Biochemist: The target is proteasome subunit alpha from Actinomycetota.

Target sequence: MRPFASSRLSKGAKADLGIAKSEKVMAVGTQLPSGEMLVVATNRALYLQSSGERLRWDELSKAIWAEPILTLTLIDDLGQVIGGRAIELGRATDLPAAIYDRVTDSVIVSERADLGNGAGAMLVARRNSDADQIWWSVVFEAGLDPKDPALITRATKELSQLRASLGI

Starting binder: NNKDEVNIFTTPEPIKIKDGTEVALYVIVRKKNGKLKYAAALFTLDGAFLAVTDKNYEDYDVAIKAVIEKYEREFGV

Computed backbone of the complex, before any changes:
């Protein structure tokens, strides 16, 4: 009996999914209900054969695994939520962990900024996995008023200062 | 990434919709060209995506109403 190799993918399947020859396949699984549609995690993106979608790791803010459902939150290049996916996985023992690791690794900076009076925000930088480009977003702590112009101004200033200090 | 564009996000807060279902509300403030606009998204309390506004609104409360109405329409509430 051959050992199961969860990262194996035939040359034909790679080509059919549009996975570049230079991309490294990290994990392979299948999606229900058919059980034959591939879900492939690479060093650059998540490929969903059922929909033909290619989702970069930095386009995903969240991946939640509650077996057998993988839930994904999709974001644009300013961090705004634009959608989500719920995917029922078949036999994919390594896939949820690989996806979590890739989404987590796409965040290259995560620092708290002090907005005054006990208020804070997280300043988050993500790397576009296909390009040499970094983009930033801001997440206010719970209870802060997103309409407050002083908080917005302070957060924008803190972000500009952090970007300058890091050169990104 | 344009220096004049920034998104600021709230931490999601639980709200109830008209059928009593609890969802998490997430507000996004987008500053673009010196103007503030608002979008909103709804998640399950466990963090799974449900809905997001189709566009950015000039009014905070309008964005929240829009995402709730979109969710209720799409999910038959």
């Amino acid at each position: 009996m051959r050992p199961f190799a969860s990262s194996r993918l035939s040359k034909g399947a790679k080509a059919d999914l549009g996975i570049a020859k230079s991309e490294k396949v990290m994990a392979v699984g299948t999606q229900l209900p058919s059980g034959e549609m591939l879900v492939v995690a690479t060093n650059r993106a998540l490929y969903l054969q059922s929909s033909g979608e290619r989702l970069r790791w930095d386009e995903l803010s969240k991946a939640i695994w509650a077996e057998p459902i993988l839930t994904l939150t999709l974001i644009d290049d300013l961090g705004q939520v634009i959608g989500g996916r719920a995917i029922e996985l078949g036999r994919a023992t390594d896939l949820p962990a690989a996806i979590y690791d890739r989404v987590t690794d796409s965040v290259i900076v995560s620092e708290r900024a002090d907005l005054g009076n006990g208020a804070g925000a997280m300043l988050v930088a993500r790397r576009n996995s296909d390009a040499d480009q970094i983009w930033w977003s801001v997440v206010f702590e719970a209870g802060l008023d997103p309409k407050d112009p002083a908080l917005i101004t302070r957060a924008t200033k803190e972000l500009s200062q952090l970007r300058a200090s890091l050169g990104i | 990434n344009n220096k004049d564009e920034v998104n600021i996000f709230t931490t999601p807060e639980p709200i109830k919709i008209k059928d009593g279902t609890e969802v998490a509300l997430y507000v996004i403030v987008r500053k673009k060209n010196g103007k503030l606009k608002y979008a909103a998204a709804l998640f399950t309390l466990d963090g799974a995506f449900l809905a997001v506004t189709d566009k950015n609104y000039e009014d905070y409360d309008v964005a929240i109403k829009a995402v709730i109405e979109k969710y209720e329409r799409e999910f038959g509430v």

Structural biologist: Every structure and binding outcome here is computed, not measured.

Biochemist: I need a binder at least as good as the parent sequence, our best so far. Does G47Y clear that bar?

Structural biologist: No, it is predicted to fall far short. Binder G47 sits in a loop, grazing target K62, I64 and T73. With tyrosine there is no reliable model of the complex. The loop may need glycine's flexibility or lack room for a ring.

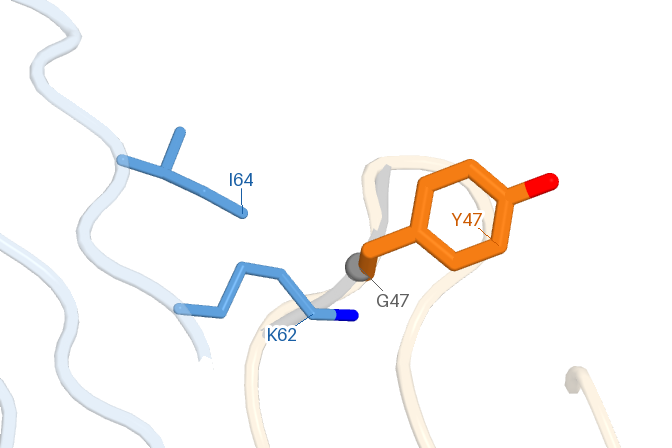
G47Y overlaid on the parent pose near target K62 and I64, with the old side chain gray, the new one orange and target residues blue. Only one of the repeated predictions is pictured each time, with dashes for its possible hydrogen bonds; the text goes by what most predictions agree on, which may be fewer bonds.

Biochemist: I only have budget for variants that improve binding. Does F49G qualify?

Structural biologist: It doesn't; predicted binding goes down. The binder's F49 loop residue rests against target V81, G83 and G84, and the glycine variant cannot be placed with confidence. Removing the ring probably leaves that patch uncovered.

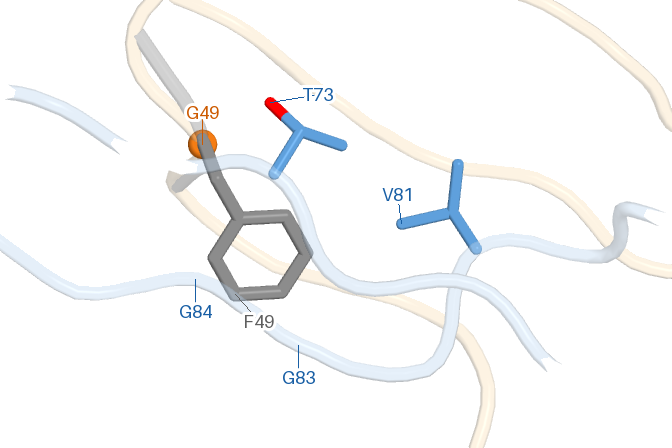
F49G overlaid on the parent pose near target V81, G83 and G84.

Biochemist: Is V29I with L36K an upgrade?

Structural biologist: No, it's a large predicted downgrade. On neighbouring binder strands, V29 touches target P146 and L36 touches target I152. The variant's placement is uncertain. A charge beside nonpolar I152 could be costly, but this round doesn't separate the mutations.

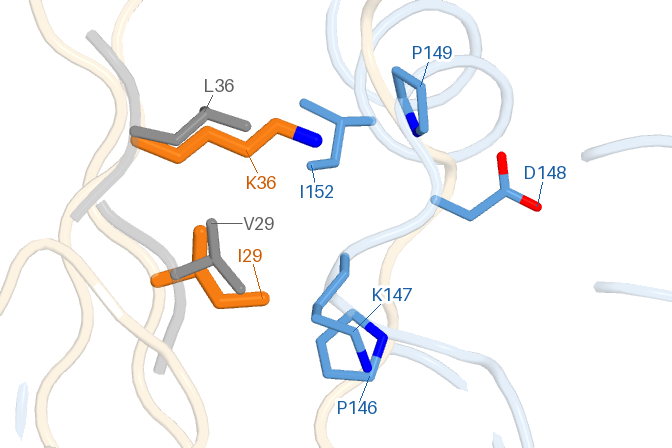
V29I and L36K overlaid on the parent pose near target P146 and I152.

Biochemist: Does F43V with F49R at least match the parent sequence?

Structural biologist: No, modelled binding falls far short. Binder F43, on the fourth strand, meets target T73 and V81, while binder F49 also covers V81. With both rings replaced, no convincing complex emerges, perhaps because nonpolar cover is lost. Either mutation could be responsible.

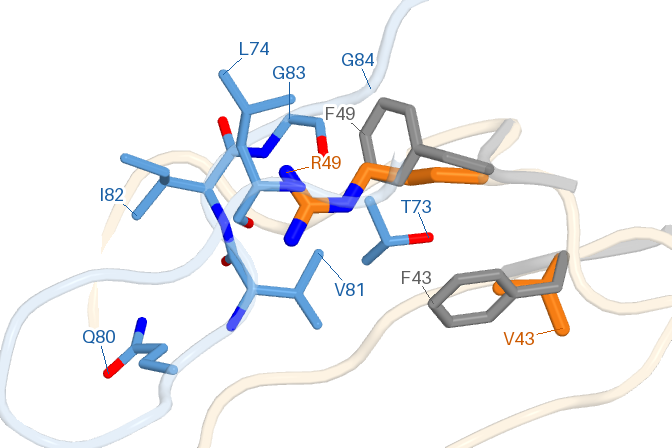
F43V and F49R overlaid on the parent pose near target T73, V81, G83 and G84.

Biochemist: Does F9K earn a place in my budget?

Structural biologist: It does; predicted binding rises sharply, and F9K enters the parent sequence. On the binder's first strand, F9 lies against target G79, Q80, S137 and V139. Lysine keeps the V139 contact and the backbone hydrogen bonds to target V138 and F140. However, it approaches the target's positive R126, and binder R30 loses its salt bridge to target D76, so the contacts don't explain the gain.

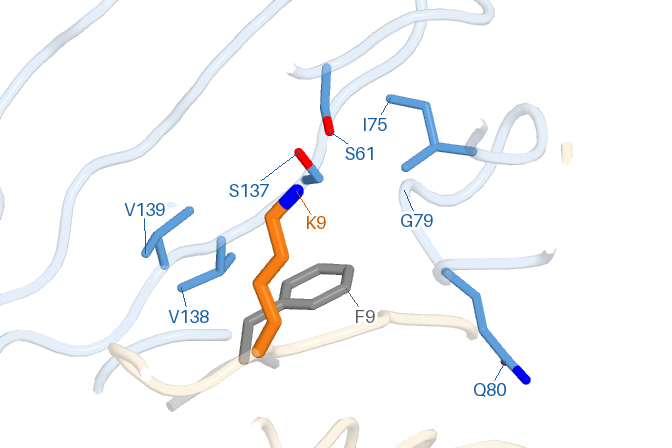
F9K beside target G79, Q80, S137 and V139.

Biochemist: Is F49V an upgrade over that new parent sequence?

Structural biologist: No, it's a sideways move in the predictions, so F49 stays. Valine covers the same target V81, G83 and G84 and adds T73. A smaller hydrophobic side chain apparently suffices in this loop.

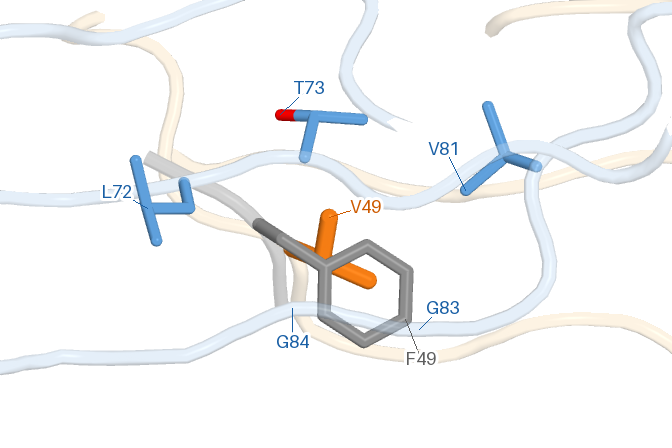
F49V beside target T73, V81, G83 and G84.

Biochemist: Does V6Y clear the bar set by the parent sequence?

Structural biologist: No, its computed binding falls short. Binder V6, on the first strand, lies at the fringe of target V138, T156 and L159. Tyrosine presses against all three and hydrogen-bonds to T156. That looks favorable, so the contacts leave the decline unexplained.

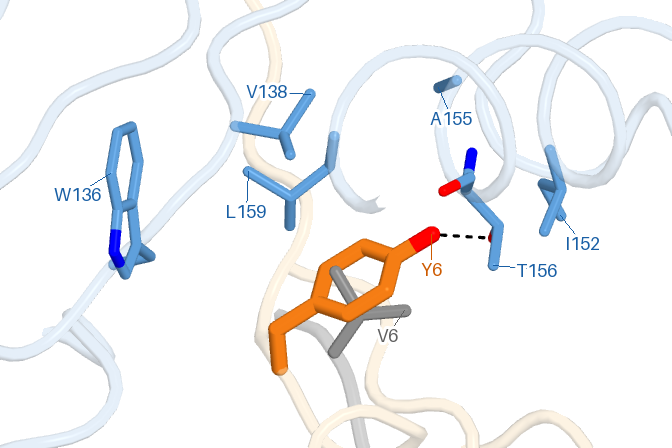
V6Y beside target V138, T156 and L159.

Biochemist: Does I8E with K9E qualify for the budget?

Structural biologist: It doesn't; expected binding drops steeply. Binder I8 nestles against target V138, F140 and I152, while binder K9 pairs with the target backbone. The variant has no dependable placement. Burying glutamate in that hydrophobic patch is a plausible cause, though neither mutation is tested alone.

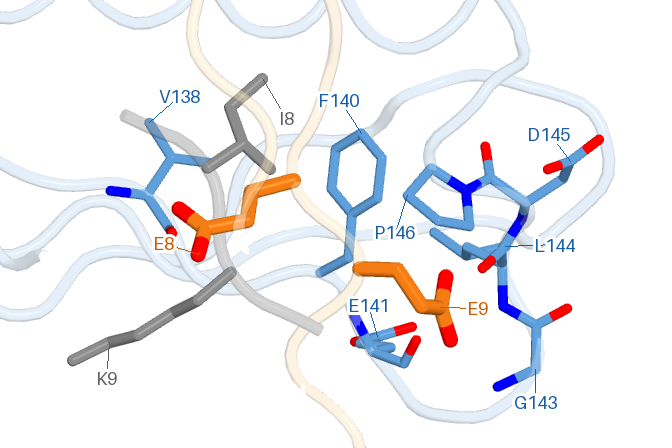
I8E and K9E overlaid on the parent pose near target V138, F140 and E141.

Biochemist: Is I28S an upgrade?

Structural biologist: Yes, it's a predicted upgrade, and it joins the parent sequence. On the binder's third strand, I28 leans on target Q80, which serine hardly reaches. Meanwhile binder N7 gains contact with Q80, binder V6 with target T156, and binder Y26 hydrogen-bonds to the target's V81 backbone. The smaller residue may let its neighbours settle closer, although binder T11 loses a hydrogen bond to target A142.

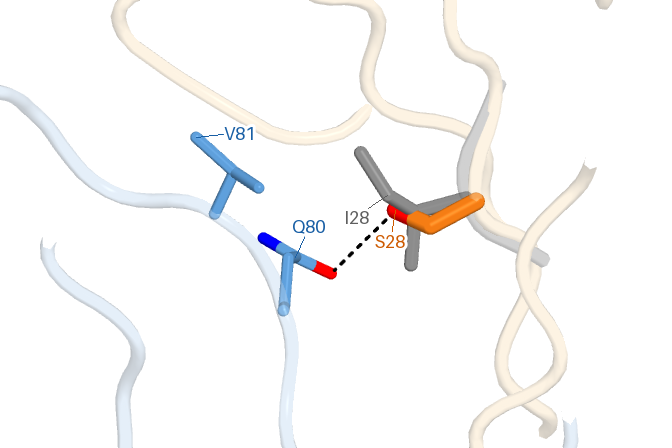
I28S beside target Q80 and V81.

Biochemist: Is V29I alone at least as good as the parent sequence?

Structural biologist: Yes, it is predicted to match it, though we keep V29. The longer side chain turns a glancing contact with target P146 into a closer one. This tolerance points toward L36K as the trouble in the earlier pair, although the parent sequence has since changed.

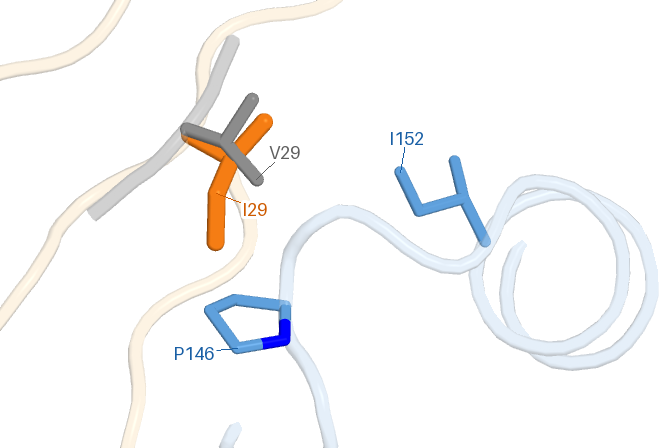
V29I beside target P146 and I152.

Biochemist: Would F49E qualify as an improvement?

Structural biologist: It wouldn't; modelled binding goes far down. Glutamate still meets target G83 and G84 and forms a salt bridge with target R85, but gives up V81. Given that valine is tolerated and glycine isn't, nonpolar cover of V81 seems to matter more than the new charge pair.

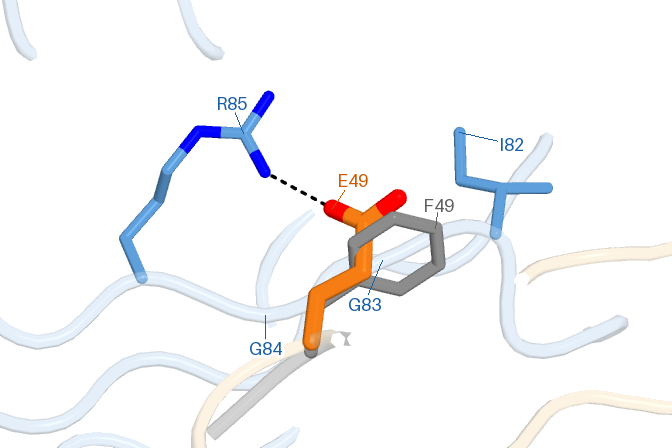
F49E near target G83, G84 and R85, with the parent binder overlaid on the variant's pose.

Biochemist: Is Y26E with Y38W an upgrade?

Structural biologist: Yes, it's a computed upgrade, and both mutations carry forward. On the binder's third strand, glutamate gives up Y26's packing and hydrogen bond with target V81. On the fourth, Y38 touches target K147, whereas tryptophan spans both P146 and K147. A broad ring suits proline's flat, nonpolar face, which may help, but the gain belongs to the pair.

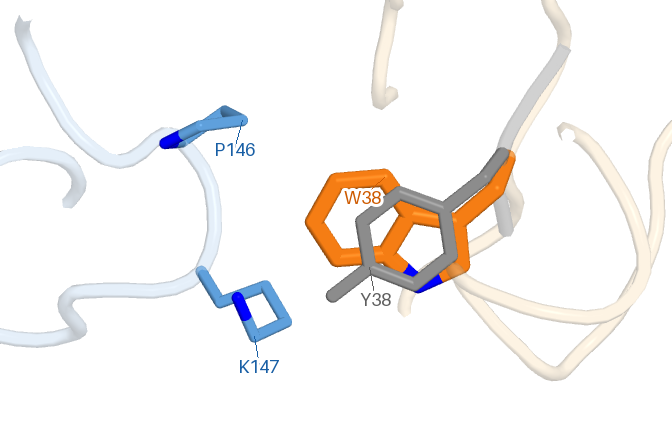
Y38W beside target P146 and K147.

Biochemist: Does V6T clear the bar now?

Structural biologist: Yes, it matches the parent sequence in predicted binding, but isn't adopted. Binder V6 now rests on target L159, while the similarly sized, more polar threonine only brushes V138 and L159. That packing seems to contribute little.

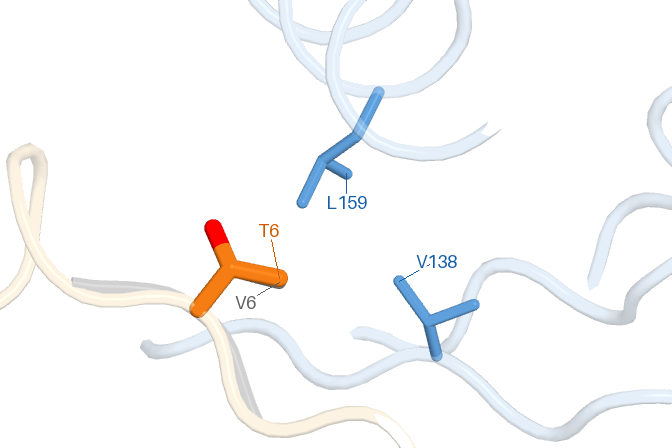
V6T beside target V138 and L159.

Biochemist: Does S28D with F43V merit the budget?

Structural biologist: It doesn't; predicted binding is flat, so neither is kept. Where binder S28 skims target Q80, aspartate sits against it and hydrogen-bonds to the target's V81 backbone. Valine loses binder F43's contact with target T73, and binder N7 loses its backbone bond to target V138. Gains and losses may cancel, or each may be small.

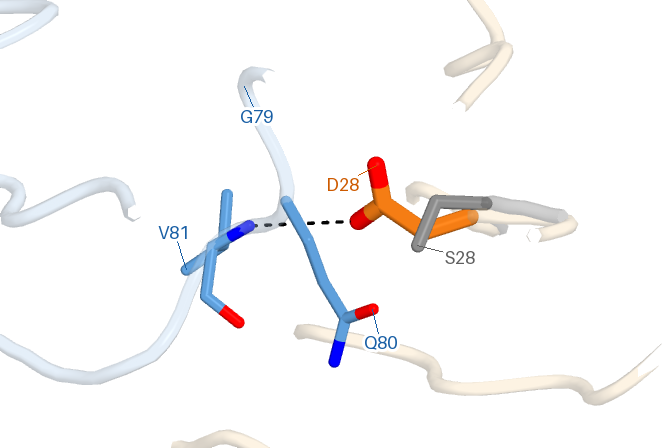
S28D beside target G79, Q80 and V81.

Biochemist: Is T11Y an upgrade?

Structural biologist: No, it's modelled as a sideways move, and T11 stays. This binder loop residue hydrogen-bonds to the target's F140 backbone and touches A142. Tyrosine trades those contacts for target V139, while binder K9 and T10 pick up target G79 and F140 respectively, which may compensate.

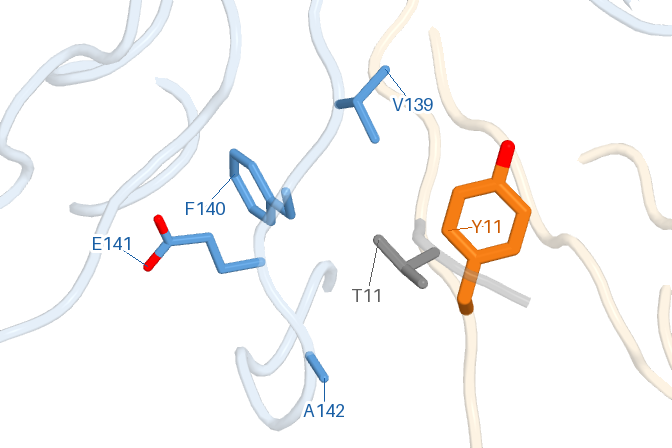
T11Y beside target V139, F140 and A142.

Biochemist: Does E26Q at least equal the parent sequence?

Structural biologist: Yes, expected binding is about equal, and E26 remains. Either binder residue makes only faint contact with target V81, suggesting that the negative charge is unimportant here.

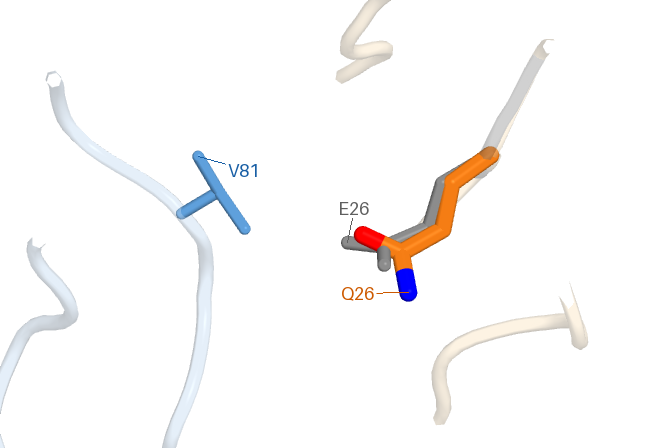
E26Q beside target V81.

Biochemist: Which design comes out best overall?

Structural biologist: The one carrying F9K, Y26E, I28S and Y38W. It is predicted to bind far better than the start, with a confidently modelled interface.

Its sequence: NNKDEVNIKTTPEPIKIKDGTEVALEVSVRKKNGKLKWAAALFTLDGAFLAVTDKNYEDYDVAIKAVIEKYEREFGV

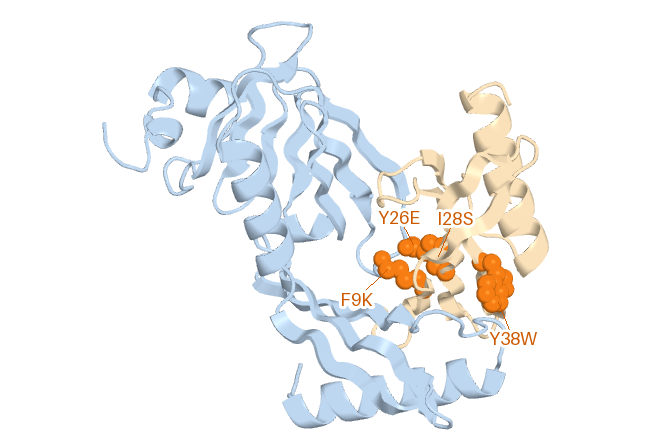
The whole final complex, with the target pale blue, the binder pale orange and side chains that differ from the start as orange spheres.

Biochemist: What does this target want from a binder?

Structural biologist: The predictions favor a binder strand that pairs with target V138 and F140, here through the backbones of N7, K9 and the adjoining T11. Hydrophobic binder I8 sits against target V138, F140 and I152, and lysine is preferred to phenylalanine at binder position 9.

They also favor nonpolar cover of two other patches. Phenylalanine or valine at binder position 49 covers target V81, G83 and G84, while the rings of binder W38 and Y60 cover target P146 and K147, although W38's benefit is seen only together with E26. Near target Q80, which hydrogen-bonds with binder R30 and N56, binder position 28 does better small and polar.

They disfavor tyrosine at binder positions 6 and 47, and glycine or glutamate at 49. Charges at binder positions 8 and 36 look risky too, on the evidence of paired mutations. Overall, the predictions reward keeping the backbone pairing and hydrophobic cover, and extra contacts alone don't ensure a better design.